The target is a DUF1798 domain-containing protein from Staphylococcus, and the sequence shown may be only one domain of it. Its binding site combines flexible loops with parts of helices, and it offers aromatic rings alongside both acidic and basic side chains.

Target sequence: MDTMLINDLINELHTIEDRYNIVKNSETNYDFYEVVYPYSQAIDTKLENLIKLKPQIIQLSYMNANKFDLLIKSYKELSVDCHFYRTSKKLFNEKLKAVNYDLNYIYQTIEG

The binder is an antibody Fv. HC is its heavy chain and LC its light chain, and each is numbered sequentially from its first residue.

Starting binder, the first template: VH: QVQLQESGAEVMKPGASVKISCKATGYTFTDQNIEWMKQRPGGGLEYIGEINPDVGRTYYNEKFKGKATFTADTSSNTAYMQLSSLTSEDSAVYYCARPYRDLFYWGQGTTLTVSS VL: DIELTQSPATLSVTPGDSVSLSCRASQSLRKFLHWYQQKSHEPPRLLIKYAKELESGIPSRFSGSGSGTDFTLSINSVETEDFGMYFCGQGRKRSVTFGGGTKLEIK

Modelled complex:
Amino acid sequence: MDTMLINDLINELHTIEDRYNIVKNSETNYDFYEVVYPYSQAIDTKLENLIKLKPQIIQLSYMNANKFDLLIKSYKELSVDCHFYRTSKKLFNEKLKAVNYDLNYIYQTIEG
Amino acid sequence: QVQLQESGAEVMKPGASVKISCKATGYTFTDQNIEWMKQRPGGGLEYIGEINPDVGRTYYNEKFKGKATFTADTSSNTAYMQLSSLTSEDSAVYYCARPYRDLFYWGQGTTLTVSS
Amino acid sequence: DIELTQSPATLSVTPGDSVSLSCRASQSLRKFLHWYQQKSHEPPRLLIKYAKELESGIPSRFSGSGSGTDFTLSINSVETEDFGMYFCGQGRKRSVTFGGGTKLEIK
């Protein structure tokens, strides 16, 4: 199972969080077609590779199909929503923490 | 289903104050800001500002500083806008809205008429 | 603030006509321009997002074009339900702005 992909996605959450902090401080949204869309497309490509690992990931003790699908959905939402000033700080932070927890669980359980 | 339900139409005299309500249902009230818009007769729309109902933080467009005051009551899931020192220029439809990214989803509006 | 100037103020047309509505921004929005329809006694309804992306449930006779400072909403073969007000709006900055609107009315 490709633990480098999972670690890459964990590290990418720092970029997502940094973009959110920038947009909240600047009070100006990122350019959608020059920044948001290319970024979200790059993330979607990484997530498509993670989806290929779904059958293996859902066999882990604290994973299941619903939790995995929510992980993917939440990551996709974060990759877009981090670029908008009006994204709720409360919801963004809750989602970021949940995604980070799930990815670290998967990474650590596979690394063993 | 997300809904923003505003209070009914108001007829006020110049110099008075009015408080317009916006009740949110179908989502967790403290999760999203409430945005406020003004629409004058003839159709022009203006952004008034916003409130974060979780912490009570407000932002006002410069044109409306001193005119509009936002509050929120988390126990009733209701946001309020008070307009002070009313003049005929305040006659308009006032909308609350819920943001989604850089878009807005609107309440039904409250018509305010200020006449002597 | 970013000013949005719509023209014309009023368009009088017959159902079946095709029309174009203009929105000009005082500074570049790239594609951060949205179009709204508002019928009498109703709140605005989103039609077009990001200059050209049709909102779900909006008829294909509506289309948007432009970027930067000049944007166009087109209605191909106007239907009777299309009469009303049309606004452009931008939400790039915290202080959002809207155009003055174009009234589409029956001739």

The site has two main stretches. One is the loop from target E27 to E34, which includes N29, Y30, D31, F32 and Y33. The other runs from target V80 to L91 and includes F84, Y85, R86, S88 and K90. In the starting model, HC lies mostly over the second stretch, where HC E35 and HC E50 both form salt bridges with target R86. LC covers the first, and LC R94 also reaches Y85 and R86.

Every structure here is a computer model, and whether an edit helps or hurts binding is likewise computed, with no measurement behind it. Each candidate is compared with the template, the best design so far, and replaces it only if it is predicted to bind better.

Problem: Does the binder bind the target better with HC R101N + HC D102N + LC R30W + LC K31F?

Solution: No, worse, by prediction; the template stays. In the template, HC R101 forms a salt bridge with target D81 and packs against V80 and F84, while HC D102 also lies against F84. LC R30 pairs with target E34, and LC K31 rests on Y33. The candidate's model is too unsettled to show new contacts. Losing two positive charges that face acidic residues may contribute, but the four edits came together and none can be blamed alone.

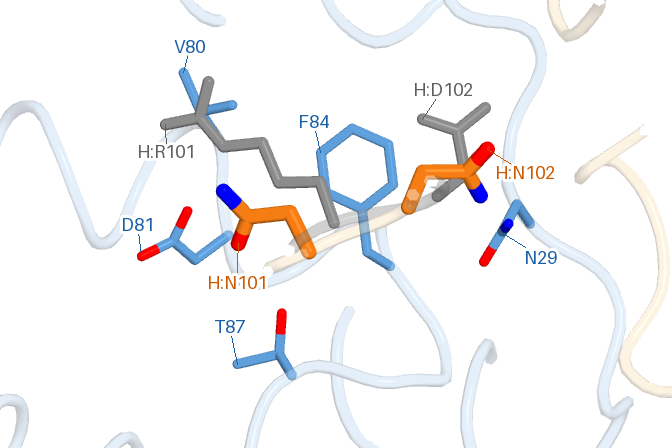
HC R101N and HC D102N, old side chains in gray and new in orange, with target residues N29, V80, D81, F84 and T87 in blue. The close-ups each come from a single predicted structure, whose polar contacts are dashed; the text goes by what most predictions agree on, which may be fewer bonds.

Problem: Hey, LC G91R: good idea or bad idea for binding?

Solution: Bad idea; predicted binding drops, and the template stays. LC G91 has no side chain, and its backbone makes an H-bond to target N29. The R variant has no reliable modelled pose, so the fate of that bond is unknown. One possible reason is that R brings a positive charge into a region that already holds target R86.

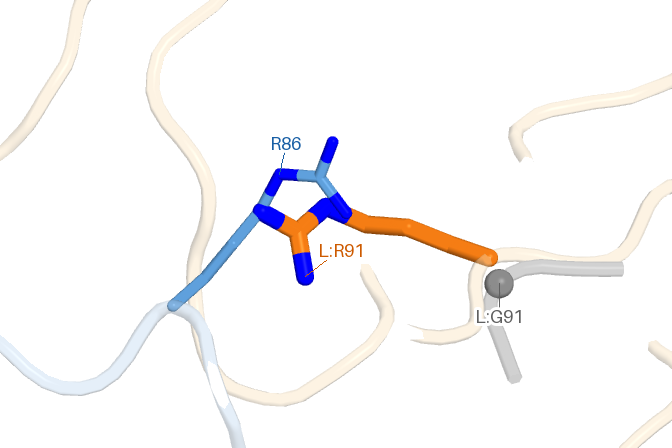
LC G91R laid onto the earlier design's pose, with target residue R86.

Problem: In a hypothetical where the template acquires HC D31Y, which direction would binding move?

Solution: Probably nowhere; the prediction is flat, and the template stays. HC D31 forms a salt bridge with target K90, packs on L91 and makes a backbone H-bond to S88. HC Y31 keeps the backbone bond and gives up the salt bridge, but its larger side chain packs on K90, L91 and E94 and adds an H-bond to E94. The new contacts plausibly offset the lost charge pairing.

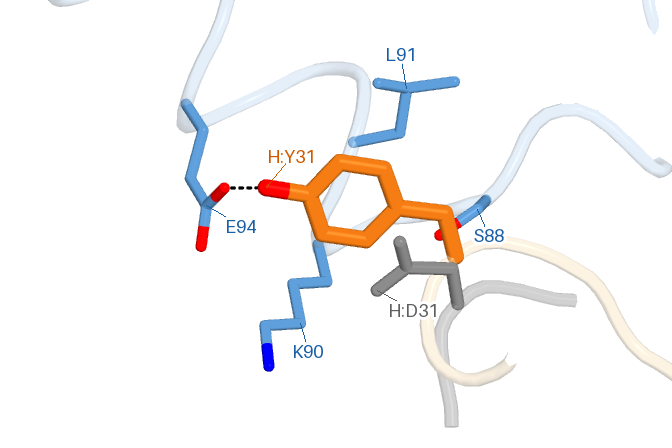
HC D31Y, with target residues S88, K90, L91 and E94.

Problem: Would HC D102T likely compromise the hold of the binder on the target?

Solution: Yes, the hold is predicted to weaken, so the template stays. HC D102 packs against target F84. T is smaller and uncharged, and the model does not place it reliably. The recorded contact is too slim to explain the drop, though the lost negative charge may play a part.

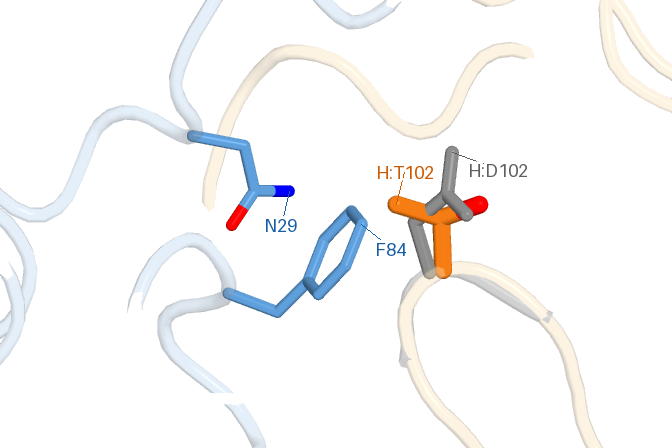
HC D102T, with target residues N29 and F84.

Problem: Should I expect LC K52F to leave binding to the target intact, or change it?

Solution: Change it, for the better, according to the prediction. LC K52 has no lasting contact with the target, whereas LC F52 packs on target Y33. An aromatic ring resting against another aromatic residue is a likely source of the gain. LC K52F is carried forward into the new template.

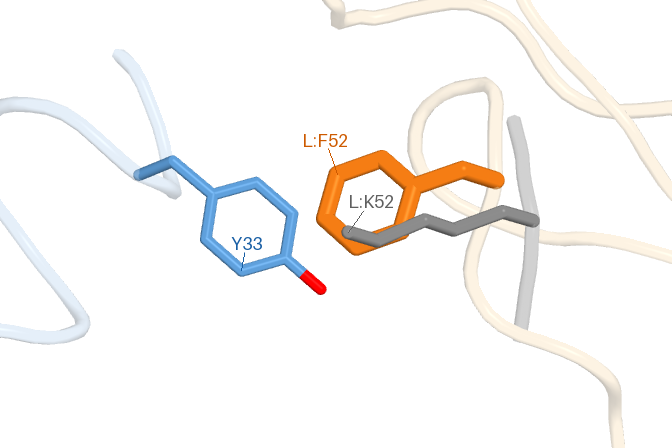
LC K52F, with target residue Y33.

Problem: Does the binder bind the target better with HC D31A + HC E35R + LC L29V + LC F32L?

Solution: No, far worse, by prediction; the template stays. HC D31 pairs with target K90, HC E35 forms a salt bridge with target R86, and LC F32 packs on target N29. LC L29 has no steady contact to lose. The variant's pose is unsettled, so its contacts cannot be read. HC E35R would set a positive charge where a negative one met target R86, which may be part of the trouble, but the set does not separate its four edits.

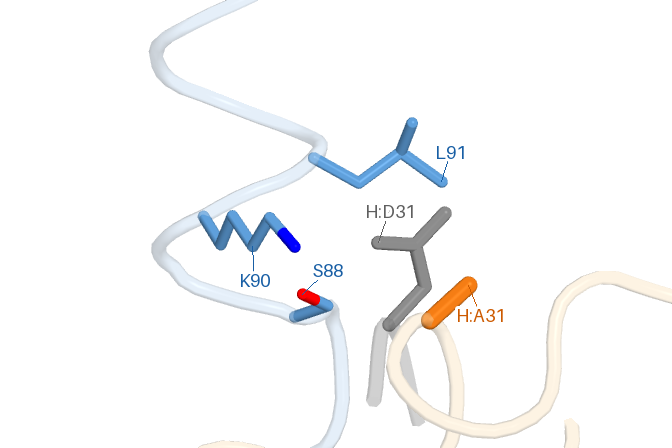
HC D31A laid onto the earlier design's pose, with target residues S88, K90 and L91.

Problem: Hey, LC Y50V: good idea or bad idea for binding?

Solution: Bad idea; predicted binding drops by a large margin, and the template stays. LC Y50 packs against target F32 and Y33. V is smaller and has no ring, and its pose is not modelled with confidence. Losing an aromatic surface beside two aromatic target residues is the likely reason.

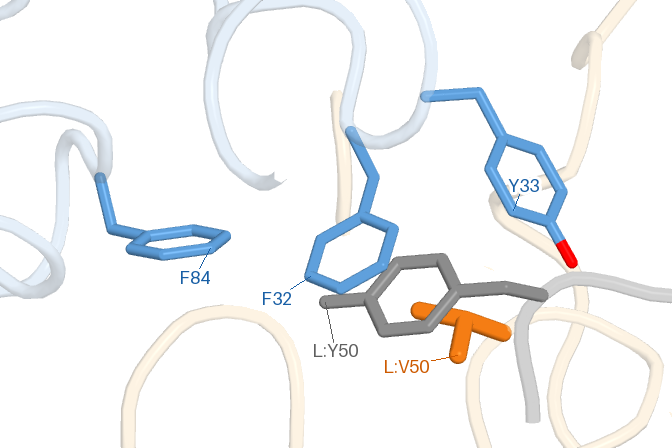
LC Y50V, with target residues F32, Y33 and F84.

Problem: In a hypothetical where the template acquires HC E35Y, which direction would binding move?

Solution: Downward, most likely; the prediction is worse, and the template stays. HC E35 packs on target R86 and forms a salt bridge with it. HC Y35 still packs there and makes an H-bond, but it carries no negative charge. The model also loses the HC E50 salt bridge and the HC Y47 H-bond, both to R86. New LC contacts with target Y30 and D31 do not make up for this, perhaps because R86 is left without its acidic partners.

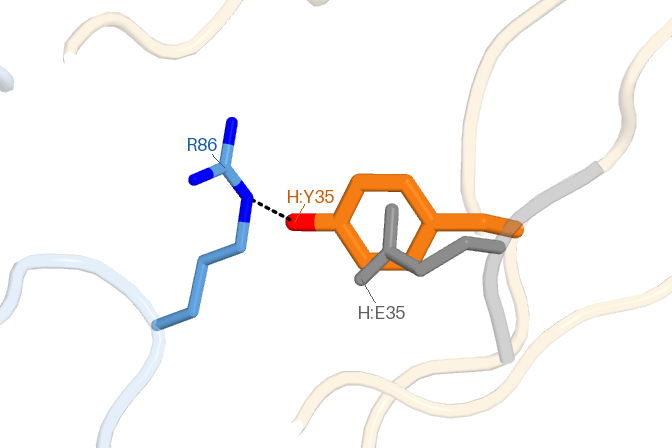
HC E35Y, with target residue R86.

Problem: Would LC G91S likely compromise the hold of the binder on the target?

Solution: Yes, the hold is predicted to weaken, and the template stays. Yet the backbone H-bond from LC residue 91 to target N29 survives, and LC R30 and LC F32 even gain contacts with target D31. The modelled contacts do not explain the loss.

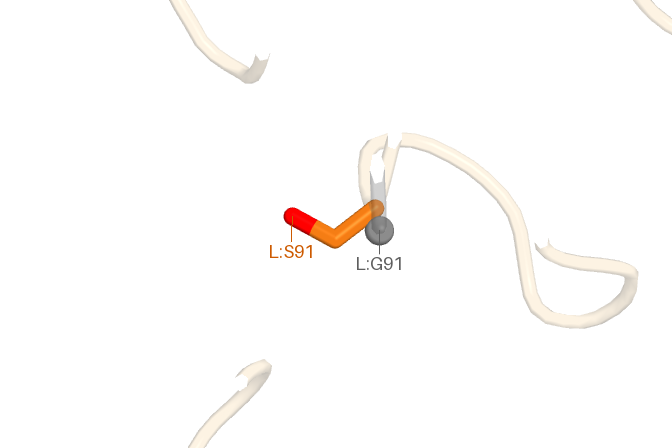
LC G91S, with no target residue close enough to be drawn.

Problem: Should I expect HC P99A + LC L29F + LC Y50V + LC K93S to leave binding to the target intact, or change it?

Solution: Change it, for the worse, and by a large predicted margin; the template stays. HC P99 packs on target R86, LC Y50 on target F32 and Y33, and LC K93 only grazes E27, T28 and R86. LC L29 has no steady contact. The variant's contacts are not modelled reliably. LC Y50V alone was already predicted to be far worse, so losing that ring is probably enough to sink the set. What the other three edits do remains open.

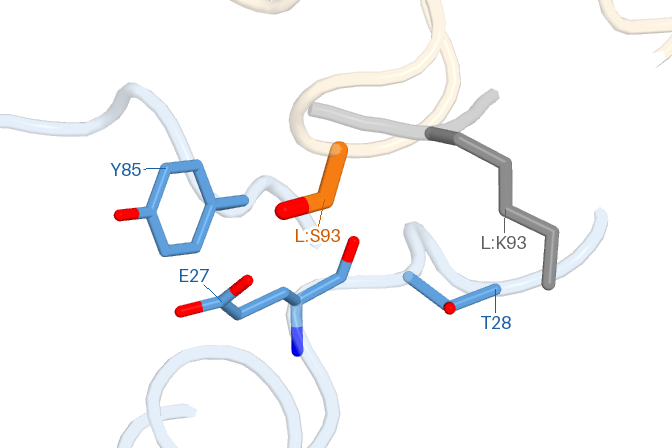
LC K93S laid onto the earlier design's pose, with target residues E27, T28 and Y85.

Problem: Does the binder bind the target better with LC R94D?

Solution: No, far worse, by prediction; the template stays. LC R94 is a hub: it forms a salt bridge with target E27, packs on E27 and Y85, makes an H-bond to Y85, and bonds through its backbone to E27 and R86. The D variant has no dependable pose. Reversing the charge would set acid against acid at E27, the most likely reason for the fall.

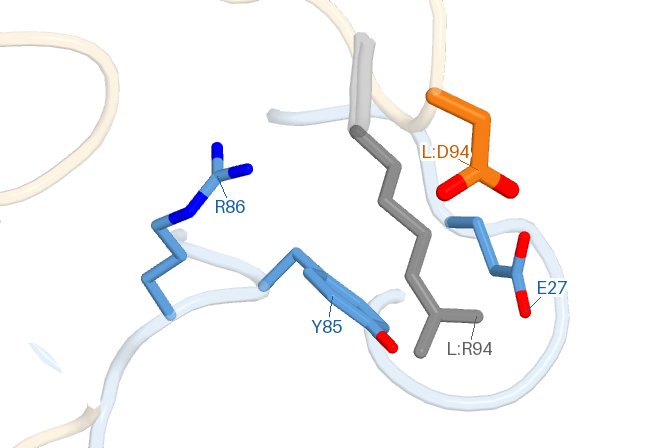
LC R94D laid onto the earlier design's pose, with target residues E27, Y85 and R86.

Problem: Hey, LC F32D: good idea or bad idea for binding?

Solution: Good idea; predicted affinity rises by a large margin. LC F32 packs on target N29. The side chain of LC D32 instead makes an H-bond to the backbone of target F32. It also lies near target D31, a like charge that should count against it. Elsewhere, LC R92 gains a salt bridge with target D31, and LC E53 packs on Y33. These new polar contacts plausibly outweigh the repulsion. LC F32D joins LC K52F in the new template.

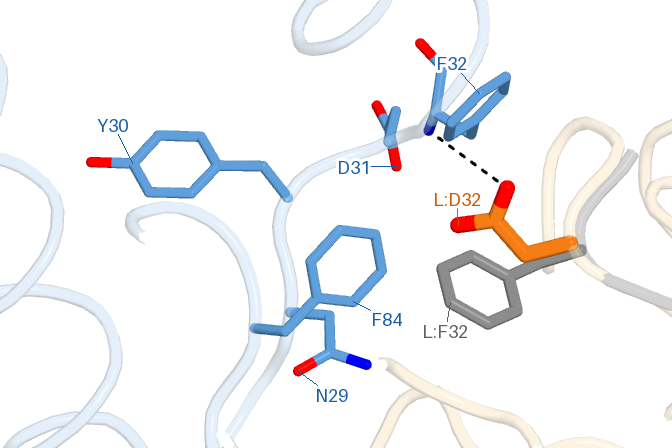
LC F32D, with target residues N29, Y30, D31, F32 and F84.

Problem: In a hypothetical where the template acquires LC G91A, which direction would binding move?

Solution: Probably nowhere; the prediction is about level, and the template stays. The backbone H-bond to target N29 is the same before and after. A adds only a small nonpolar group, which fits with so little changing.

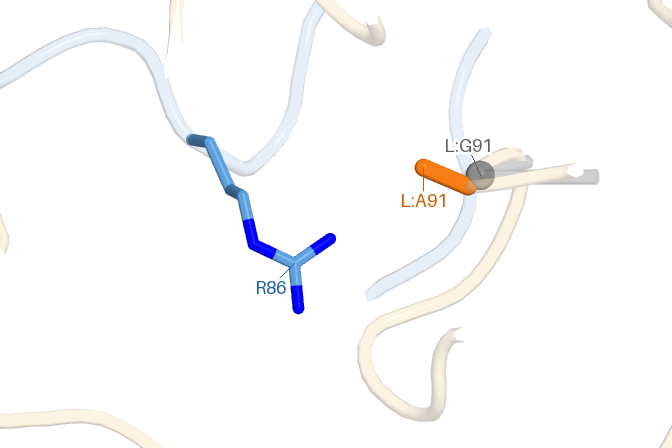
LC G91A, with target residue R86.

Problem: Would HC L103F + LC R30S + LC R92K + LC R94K likely compromise the hold of the binder on the target?

Solution: Unlikely; the hold is predicted to tighten. LC K92 keeps the salt bridge with target D31 and the backbone bond to N29, and now packs on T28. LC K94 keeps every contact R94 made, including the salt bridge with E27. LC S30 gives up the salt bridge with E34 but still packs on D31, and HC residue 103 has no steady target contact before or after. Elsewhere, HC E50 gains an H-bond to Y85 and HC R101 packs on target F32, while HC D31 loses its backbone bond to S88. Keeping positive charge at LC 92 and 94 may explain why those swaps are tolerated, but the gain belongs to the set. All four edits enter the new template.

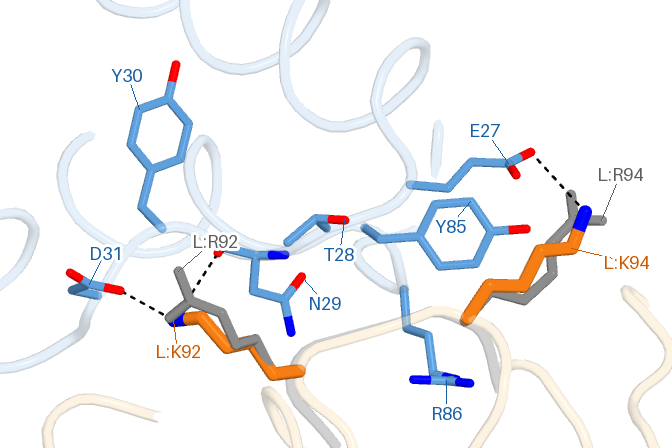
LC R94K and LC R92K, with target residues E27, T28, N29, Y30, D31, Y85 and R86.

Problem: Should I expect LC G91L to leave binding to the target intact, or change it?

Solution: Leave it intact, by prediction; the template stays. The backbone of LC G91 bonds to target N29 and R86, and L91 keeps only the bond to N29. HC D31 regains its salt bridge with target K90, while HC E50 loses its H-bond to Y85 and HC R101 its packing on F32. Gains and losses seem to cancel.

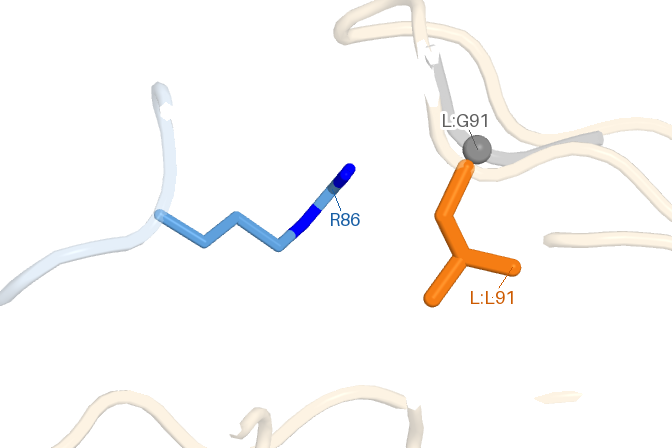
LC G91L, with target residue R86.

The best design overall is therefore the template carrying LC K52F, LC F32D, HC L103F, LC R30S, LC R92K and LC R94K. It is predicted to bind far better than the starting binder.

Final binder: VH: QVQLQESGAEVMKPGASVKISCKATGYTFTDQNIEWMKQRPGGGLEYIGEINPDVGRTYYNEKFKGKATFTADTSSNTAYMQLSSLTSEDSAVYYCARPYRDFFYWGQGTTLTVSS VL: DIELTQSPATLSVTPGDSVSLSCRASQSLSKDLHWYQQKSHEPPRLLIKYAFELESGIPSRFSGSGSGTDFTLSINSVETEDFGMYFCGQGKKKSVTFGGGTKLEIK

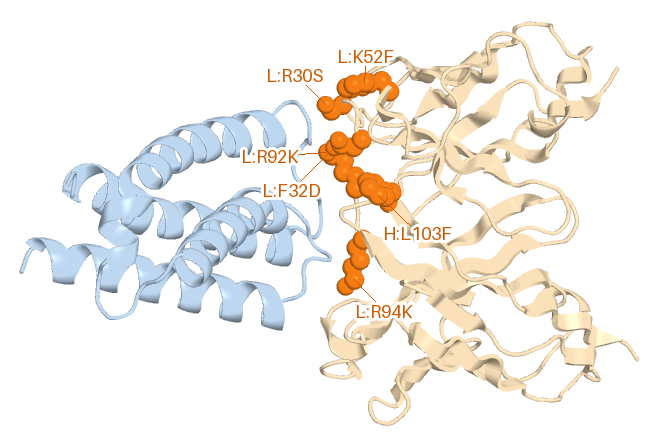
The whole final complex, target pale blue and binder pale orange, with the side chains that differ from the start as orange spheres.

What does this target want from a binder? The predictions favor aromatic side chains at LC 50 and LC 52, against target F32 and Y33; trimming LC Y50 to V is costly. They favor positive charge at LC 94, facing target E27, where K or R serves and D does not. LC 92 also stays basic, near target D31, though its only edit came within a set. At LC 32, D is strongly preferred over F, despite the acidic neighbor.

On the heavy chain, target R86 calls for acid. HC E35 supplies it, and Y there is predicted to be weaker; HC E50 makes a similar pairing but was never edited. HC D102 is best left alone, since T weakens predicted binding. HC 31 is more forgiving, as D and Y come out level. HC R101 touches target F84 throughout, but it was changed only within a losing set, so its own weight is uncertain.

LC 91 works mainly through its backbone. The nonpolar A and L leave the prediction level, while R and S lower it, so a polar side chain there looks risky, though the contacts do not say why S fails. Above all, avoid placing acid against target E27 or removing the aromatic surface beside F32 and Y33.